# Antibody Fv variants against a betaproteobacterial SCP2 domain-containing protein

Target, an SCP2 domain-containing protein from Betaproteobacteria: MALPSTLDELFAGMPARLQADKAAGVVSRFHFKLSGEPGGEWTVALDKGQCQVEKGLTGEAKCVVEASGADYLAIERGELRPEVAFMQGKIKLSNLPEMMTLMQAFSRPA

Starting Fv: VH: QITLKESGPTLVKPTQTLTLTCTFSGFSLSEPGVIVSWIRQPPGKALEWLASINGNDLKFNNPSLKSRLTVTKDTSKNQVVLTMTNMDPVDTATYYCARSIRKYDRFAGLDIWGQGTLVTVSS VL: DIQMTQSPSSLSTSVGDRVTITCRASQDISDDLAWYQQKPGKAPKLLIYAADHLQSGVASRFSGSGSGTDFTFTISSLQPEDVATYFCQQYSWFPFTFGQGTKLEIK

Structure prediction before any mutation:
């Protein structure tokens, strides 16, 4: 599977990367507010092994993820480690444990 | 029964490196939604979070101590290791490891703590 | 960093009294707040998580409320074994932070 080259590809591919066994008991909602070029807003919802992704910010999020779109794409492409980005202030999270759950639930783009 | 226990030196000289091991039983970092954290408490003072790690090796350190802290894990041994460089007398504290788990749609805080180990930094 | 401010810093009251401790976050943390009890020489014990969820095995006289920045911890009827220091903790934003504690004593 080719690595995503755009944010649209990244988010469209997320449902296929869900590890249902690791998300089986998870109910959560994430808002991604990605600035710059590339940029955009997405909602990712997890409901007991199911994943829905839509453009825009819908519903009440448990975790808001703020980053530049370029940095977030680099993280998901394996070019920037999430921990490094967080320590460098390139990613801001409203709920760190919830984000850790998200990262555990999805396989990385190969 | 779920337990965590801190082990390592109780006396360290200034500038030395502290290494503490958290050994736990009754759960595994490979379980979804499990986080192990290190927290310290100087005598008579507030608790301070140091670092957290999960089973996917996603880890976060307190930025006030940034380059001084390293946290690692060995999932097969049920261990998490904290390394803290350049110790100073102000780092004298009781050091705890603790876990948090996900319950339904939220995390339960630090639900199980180790007994703690007092580390004294003195010449 | 999110500062957690507890009030009061100490409290002395009688068995059977209602005890209220407050915690204020410097930024919105939603309901990602926990309350701990700590007795001298012991590790903290989780009482309340997610602002108002009672931890399993914890007595029902303990409760919590609040969302956003203002949180309240209540002991409905103080018991002798409740003498301890109580801490709030936010686990929403990096870095995780604790309140300075409230020392509770019985007159």
């Amino acid at each position: 599977m080719a690595l995503p080259s755009t944010l649209d590809e990244l988010f469209a591919g997320m449902p296929a990367r869900l590890q249902a066994d690791k998300a089986a008991g998870v109910v959560s909602r994430f808002h991604f507010k990605l600035s710059g070029e590339p940029g955009g807003e997405w909602t990712v919802a997890l409901d007991k092994g199911q994943c829905q992704v839509e453009k825009g910010l819908t519903g009440e999020a448990k975790c808001v993820v703020e980053a530049s779109g370029a940095d977030y794409l680099a993280i998901e492409r394996g070019e920037l480690r999430p921990e490094v980005a967080f320590m460098q202030g390139k990613i801001k999270l409203s709920n760190l444990p919830e984000m850790m759950t998200l990262m555990q639930a999805f396989s990385r783009p190969a | 029964q779920i337990t965590l226990k801190e082990s390592g030196p109780t006396l360290v000289k200034p500038t030395q490196t502290l290494t503490l091991t958290c050994t736990f039983s009754g759960f595994s970092l490979s379980e979804p939604g499990v986080i192990v954290s290190w927290i310290r408490q100087p005598p008579g003072k507030a608790l301070e979070w140091l670092a957290s790690i999960n089973g996917n090796d996603l880890k976060f350190n307190n930025p006030s101590l940034k380059s001084r802290l390293t946290v690692t894990k060995d999932t097969s041994k049920n261990q998490v290791v904290l390394t803290m460089t350049n110790m100073d007398p102000v780092d004298t504290a009781t050091y705890y490891c603790a876990r948090s788990i996900r319950k339904y749609d939220r995390f339960a805080g630090l639900d199980i703590w180790g007994q703690g180990t007092l580390v004294t930094v003195s010449s | 960093d999110i500062q957690m401010t507890q009030s009061p810093s100490s409290l002395s009251t009688s068995v059977g009294d209602r005890v209220t401790i407050t915690c204020r976050a410097s930024q919105d943390i939603s309901d990602d707040l926990a309350w701990y009890q700590q007795k001298p020489g012991k590790a903290p014990k989780l009482l309340i998580y997610a602002a108002d969820h009672l931890q399993s095995g914890v007595a029902s006289r303990f409760s919590g409320s609040g969302s956003g920045t203002d949180f309240t911890f209540t002991i409905s009827s103080l018991q002798p074994e409740d003498v301890a220091t109580y801490f709030c903790q936010q686990y929403s934003w990096f870095p995780f932070t604790f309140g300075q504690g409230t020392k509770l004593e019985i007159k």

The site comprised a largely helical hydrophobic patch (F86, M87, L96, P97, M100), polar neighbors including N95, E98, T101 and Q104, and a loop and strand spanning K22 to S28. Binder residues are marked HC (heavy chain) or LC (light chain) and numbered sequentially along each chain; unmarked residues belong to the target.

All structures and outcomes were computed, and none was confirmed by experiment. Each mutant was built on and compared with the reference, the best design up to that point.

## 1. HC F60V/F107N

HC F60 lay against F86, L96 and M100, and HC F107 against P97. Taken together, the replacements were predicted to disfavor binding. The mutant could not be placed reliably on the target, so lost aromatic packing was only a plausible cause.

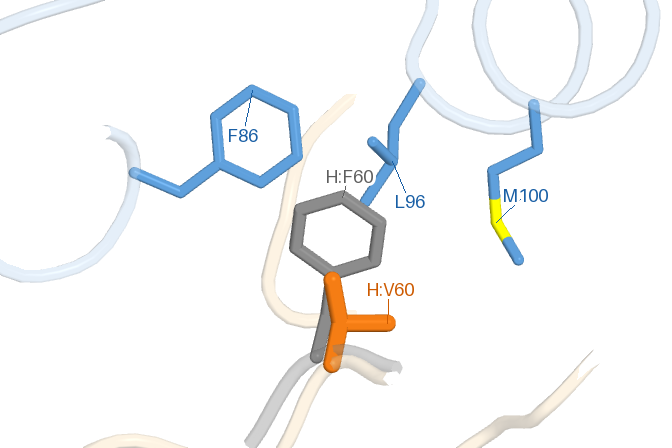
HC F60V near F86, L96 and M100, with the old side chain gray, the new one orange and target residues blue. The close-ups each come from a single predicted structure, whose polar contacts are dashed; only those that persist from model to model count as bonds in the text.

## 2. HC D57E/K59N

HC D57 had no stable target contact, and HC K59 grazed E83. The prediction classed the pair as roughly affinity-neutral. HC E57 and HC N59 only brushed R108 and E83, respectively, suggesting that both positions were peripheral.

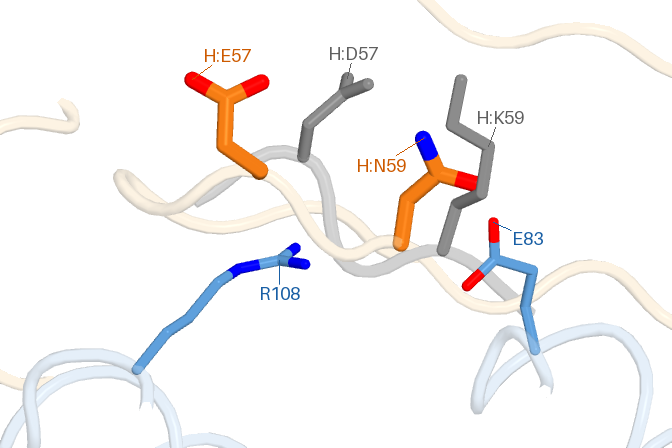
HC D57E/K59N with target E83 and R108.

## 3. HC P32I/LC F96Y

HC P32, in CDR-H1, touched only K22, while LC F96, in CDR-L3, met L96 and P97. Bearing both replacements, the Fv was predicted to bind far more strongly and became the reference. HC I32 kept K22 and added T101, Q104 and A105, whereas LC Y96 gained no partners. The wider reach of isoleucine was the likelier cause, although this mutant did not isolate it.

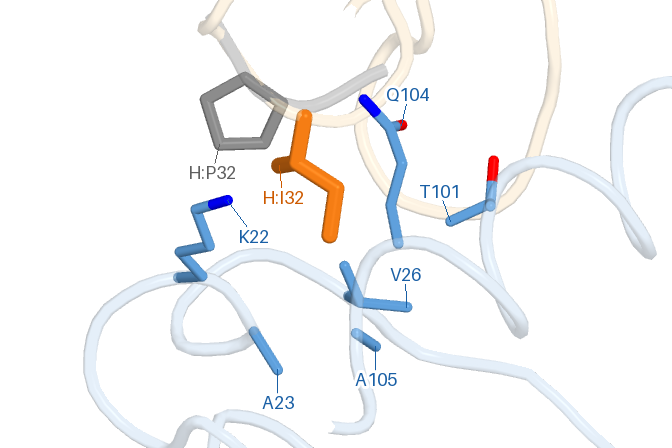
HC P32I among target K22, T101, Q104 and A105.

## 4. LC D32N

LC D32, in CDR-L1, hydrogen-bonded to N95. Taken on its own, the replacement appeared to favor binding in the model and was carried forward. The amide kept the bond, while HC F107 gained T101 and LC F94 lost L96. A neutral side chain may have suited this spot because it is easier to shield from water than a carboxylate.

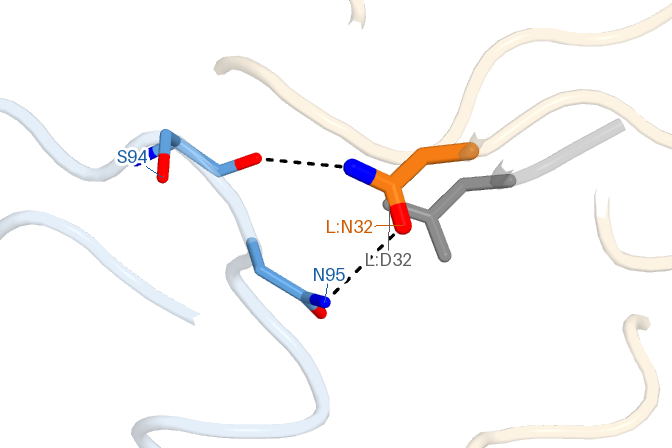
LC D32N beside target S94 and N95.

## 5. HC G33N

The backbone of HC G33 hydrogen-bonded to Q104. The replacement was computed to be affinity-reducing. HC N33 retained that bond and added one to T101, but HC I32 lost its T101 contact, among other shifts. A side chain here probably competed with its neighbor for the same surface.

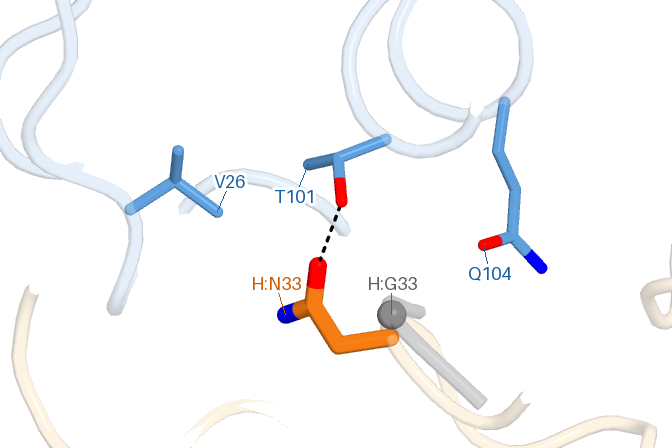
HC G33N with target V26, T101 and Q104.

## 6. HC N61M

HC N61, in CDR-H2, lay just within reach of M87. With methionine there, the Fv was expected to bind about as strongly as the reference. The contact stayed marginal, so the added hydrophobic surface presumably found little to cover.

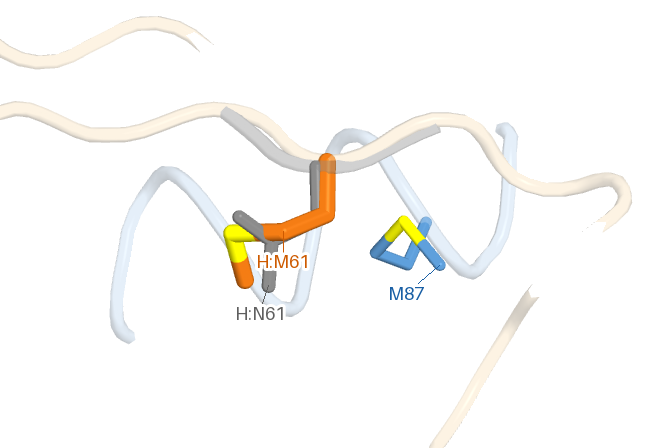
HC N61M near target M87.

## 7. LC N32I/Y96R

LC N32 hydrogen-bonded to N95, and LC Y96 rested on L96 and P97. Jointly, the replacements appeared binding-neutral in the model and were not retained. LC I32 exchanged the hydrogen bond for packing against N95, and LC R96 merely skimmed P97. Either both positions were tolerant or opposing effects cancelled.

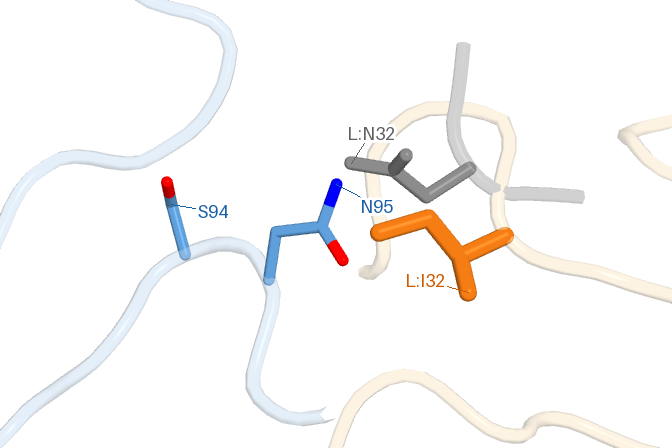
LC N32I beside target S94 and N95.

## 8. HC K59N

In the reference, HC K59 leaned against E83. Its replacement was predicted to be about affinity-neutral. The shorter asparagine scarcely reached E83, implying that neither the length nor the charge of lysine contributed much.

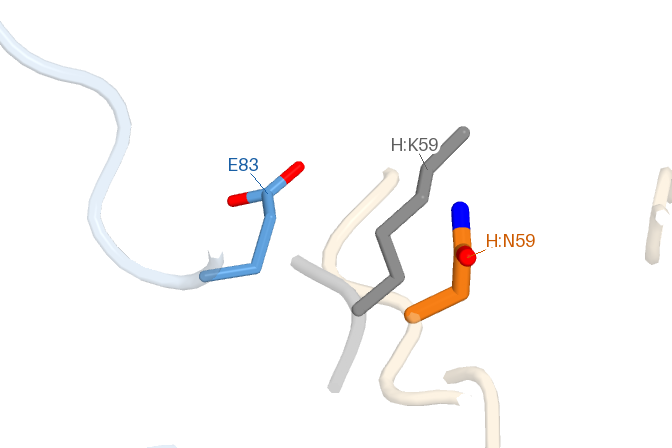
HC K59N near target E83.

## 9. HC F60V/F107L

HC F60, in CDR-H2, covered F86, L96 and M100, and HC F107, in CDR-H3, covered P97 and T101. The Fv bearing both replacements was predicted to bind far less strongly. HC V60 lost M100, and HC L107 traded T101 for E98. Smaller aliphatic groups probably filled the space less well than the rings, although their effects were not separated.

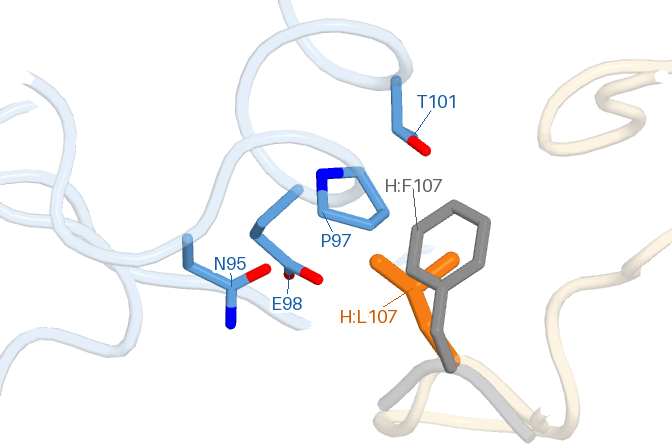
HC F107L with target N95, P97, E98 and T101.

## 10. HC F60Y/R102Y

HC F60 contacted F86, L96 and M100; HC R102 formed a salt bridge with E98 and a hydrogen bond to the V27 backbone. In combination, the replacements were computed to disfavor binding strongly. HC Y60 kept its partners, and HC Y102 hydrogen-bonded to both V27 and E98 while packing against V26 and T101. Loss of the charge pair, a hydroxyl on the hydrophobic patch, or both could have been responsible.

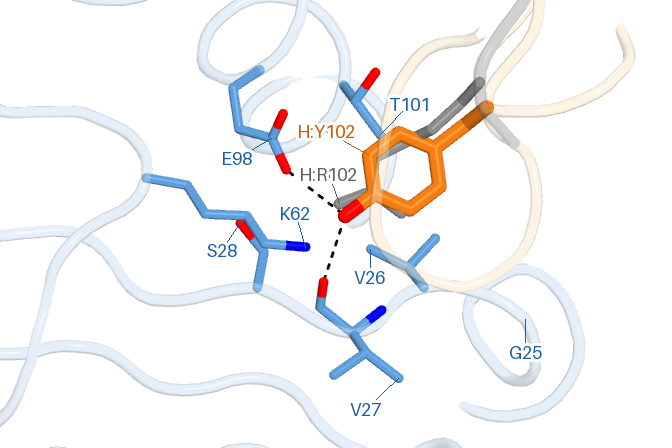
HC R102Y among target V26, V27, E98 and T101.

## 11. HC I32K/LC S92D

HC I32 nestled among K22, V26, T101, Q104 and A105, while LC S92 hydrogen-bonded to the backbone from S94 to L96. The prediction classed the pair as sharply affinity-reducing. No dependable bound arrangement emerged. Lysine near K22 may have been repelled, and aspartate cannot donate a hydrogen bond as the serine hydroxyl can, but both explanations were conjecture.

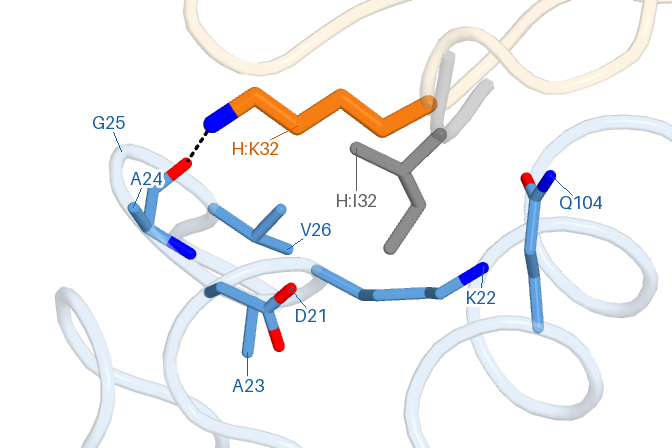
HC I32K near target K22, V26 and Q104.

## 12. HC I32P/N56G

HC I32 bridged the K22 loop and the helix carrying Q104, a residue that HC N56 also touched. With both replacements, the modelled Fv bound far less strongly. The restored proline reached only K22, and HC G56 hardly met Q104. Both changes withdrew packing from the same helix, which likely explained the decline.

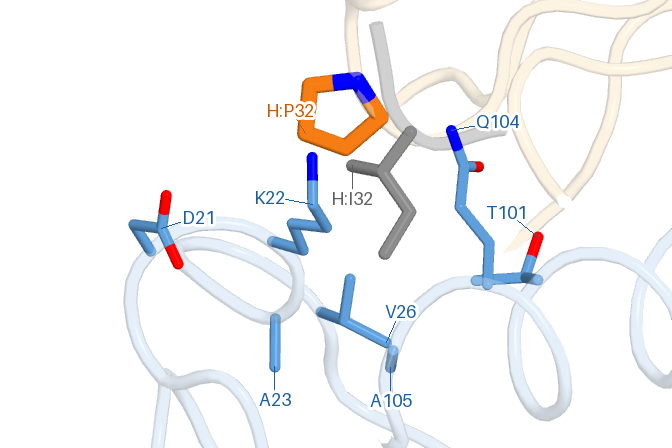
HC I32P among target K22, V26, T101, Q104 and A105.

## 13. HC I32L/I35L

HC I32 contacted K22, V26, T101, Q104 and A105, and HC I35 sat on P97 and M100. Taken together, the leucines were predicted to disfavor binding. HC L32 lost K22 and V26, and HC L35 lost P97. Because leucine and isoleucine are equal in size, the result suggested that branching mattered at one or both positions.

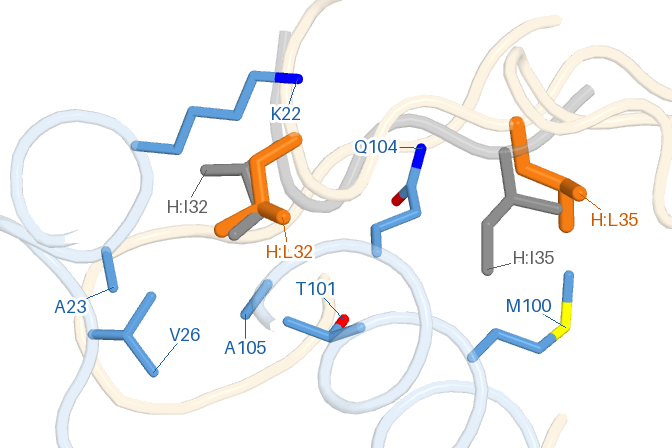
HC I32L/I35L with target K22, V26, M100, T101 and Q104.

## 14. LC Y96F

LC Y96 lay against L96 and P97. The return to phenylalanine was computed to be affinity-enhancing, and this mutant became the reference. LC F96 kept only L96, but LC W93 gained F86 and L96, among other shifts. Removing the hydroxyl may have let CDR-L3 settle against the hydrophobic patch. The result also pointed to HC P32I as the source of the gain in mutant 3.

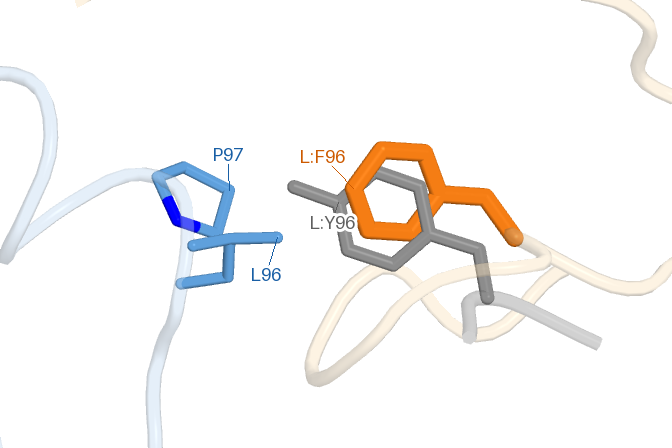
LC Y96F beside target L96 and P97.

## 15. LC S92Y

LC S92 hydrogen-bonded to the backbone of S94 and L96. Bearing tyrosine there, the Fv was expected to bind less strongly. LC Y92 kept both bonds and added packing against S94 and N95, but HC I35 lost P97, HC L58 lost M103 and LC W93 lost F86. The bulky ring may have displaced more valuable hydrophobic contacts.

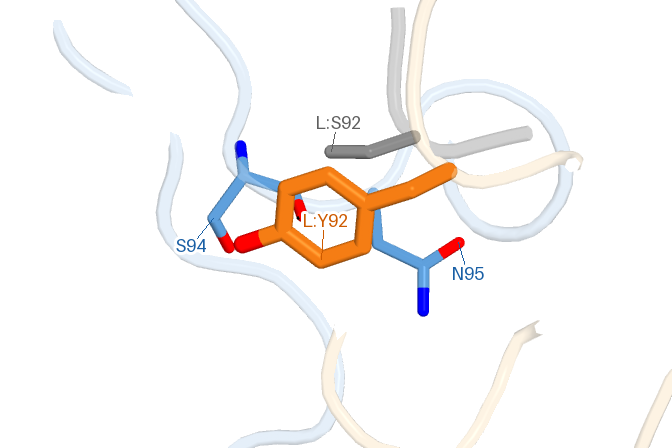
LC S92Y beside target S94 and N95.

## 16. HC I35A

HC I35 rested on P97 and M100. On its own, the replacement appeared to disfavor binding in the model. Alanine made no lasting target contact, and the bond between LC N32 and N95 also disappeared. A methyl group was probably too short to reach the helix.

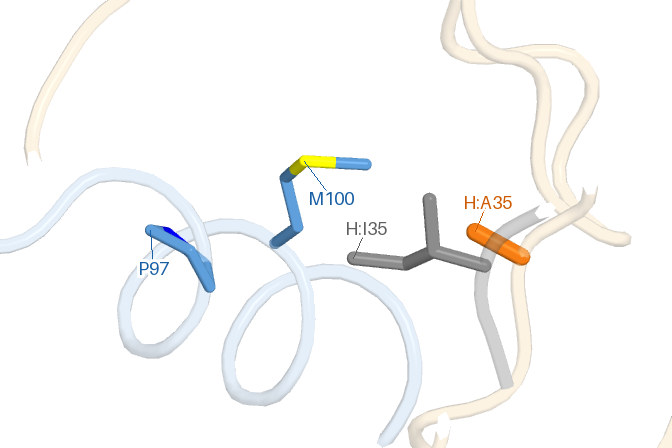
HC I35A near target P97 and M100.

## 17. HC R102Q

HC R102, in CDR-H3, paired with E98, hydrogen-bonded to the V27 backbone and touched T101. The replacement was predicted to be strongly affinity-reducing. HC Q102 kept T101 and hydrogen-bonded to E98, but lost the salt bridge and the V27 bond; HC I32 also lost V26 and T101. Consistent with mutant 10, a neutral hydrogen bond seemed a poor substitute for the charge pair.

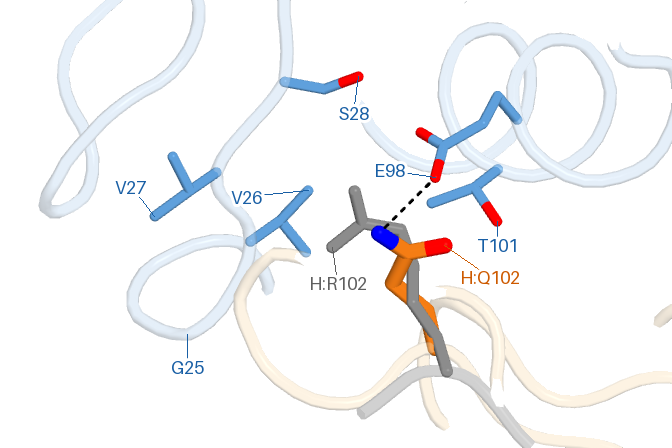
HC R102Q among target V27, E98 and T101.

## 18. HC G33L/LC W93I

HC G33 bonded to Q104 through its backbone, and LC W93 spread over F86, L93 and L96. With both replacements, the Fv was predicted to bind less strongly. HC L33 lost the bond and only grazed V26 and T101, which HC I32 no longer contacted, while LC I93 reached just S94. Crowding in CDR-H1 and loss of the broad indole were both plausible causes.

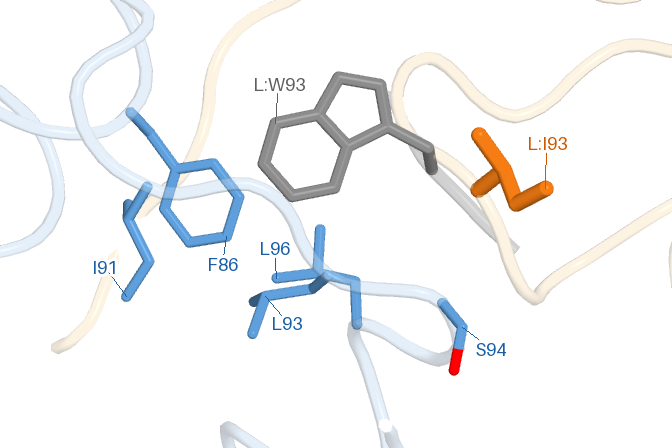
LC W93I with target F86, L93, S94 and L96.

## Final design and target preferences

The best design was mutant 14, which differed from the start by HC P32I/LC D32N. It was predicted to bind far more strongly than the start, with a confidently modelled interface.

Final Fv: VH: QITLKESGPTLVKPTQTLTLTCTFSGFSLSEIGVIVSWIRQPPGKALEWLASINGNDLKFNNPSLKSRLTVTKDTSKNQVVLTMTNMDPVDTATYYCARSIRKYDRFAGLDIWGQGTLVTVSS VL: DIQMTQSPSSLSTSVGDRVTITCRASQDISDNLAWYQQKPGKAPKLLIYAADHLQSGVASRFSGSGSGTDFTFTISSLQPEDVATYFCQQYSWFPFTFGQGTKLEIK

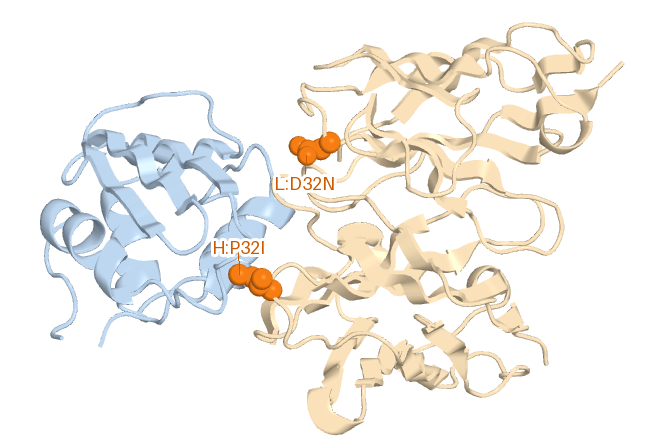
The final complex, with the target pale blue, the binder pale orange and side chains that differ from the start as orange spheres.

The predictions favored isoleucine at HC 32, linking K22 and V26 to the T101–A105 stretch of helix, and arginine at HC 102, pairing with E98. On the hydrophobic patch they favored isoleucine at HC 35 and phenylalanine over tyrosine at LC 96. They also supported keeping the aromatic HC F60, HC F107 and LC W93, although only through double mutants. Near N95, neutral asparagine was preferred to aspartate at LC 32.

The predictions argued against enlarging HC G33 or LC S92, shortening the hydrophobic side chains that covered the patch, and removing the charge at HC 102. The replacements tried at peripheral HC 57, HC 59 and HC 61 made little computed difference.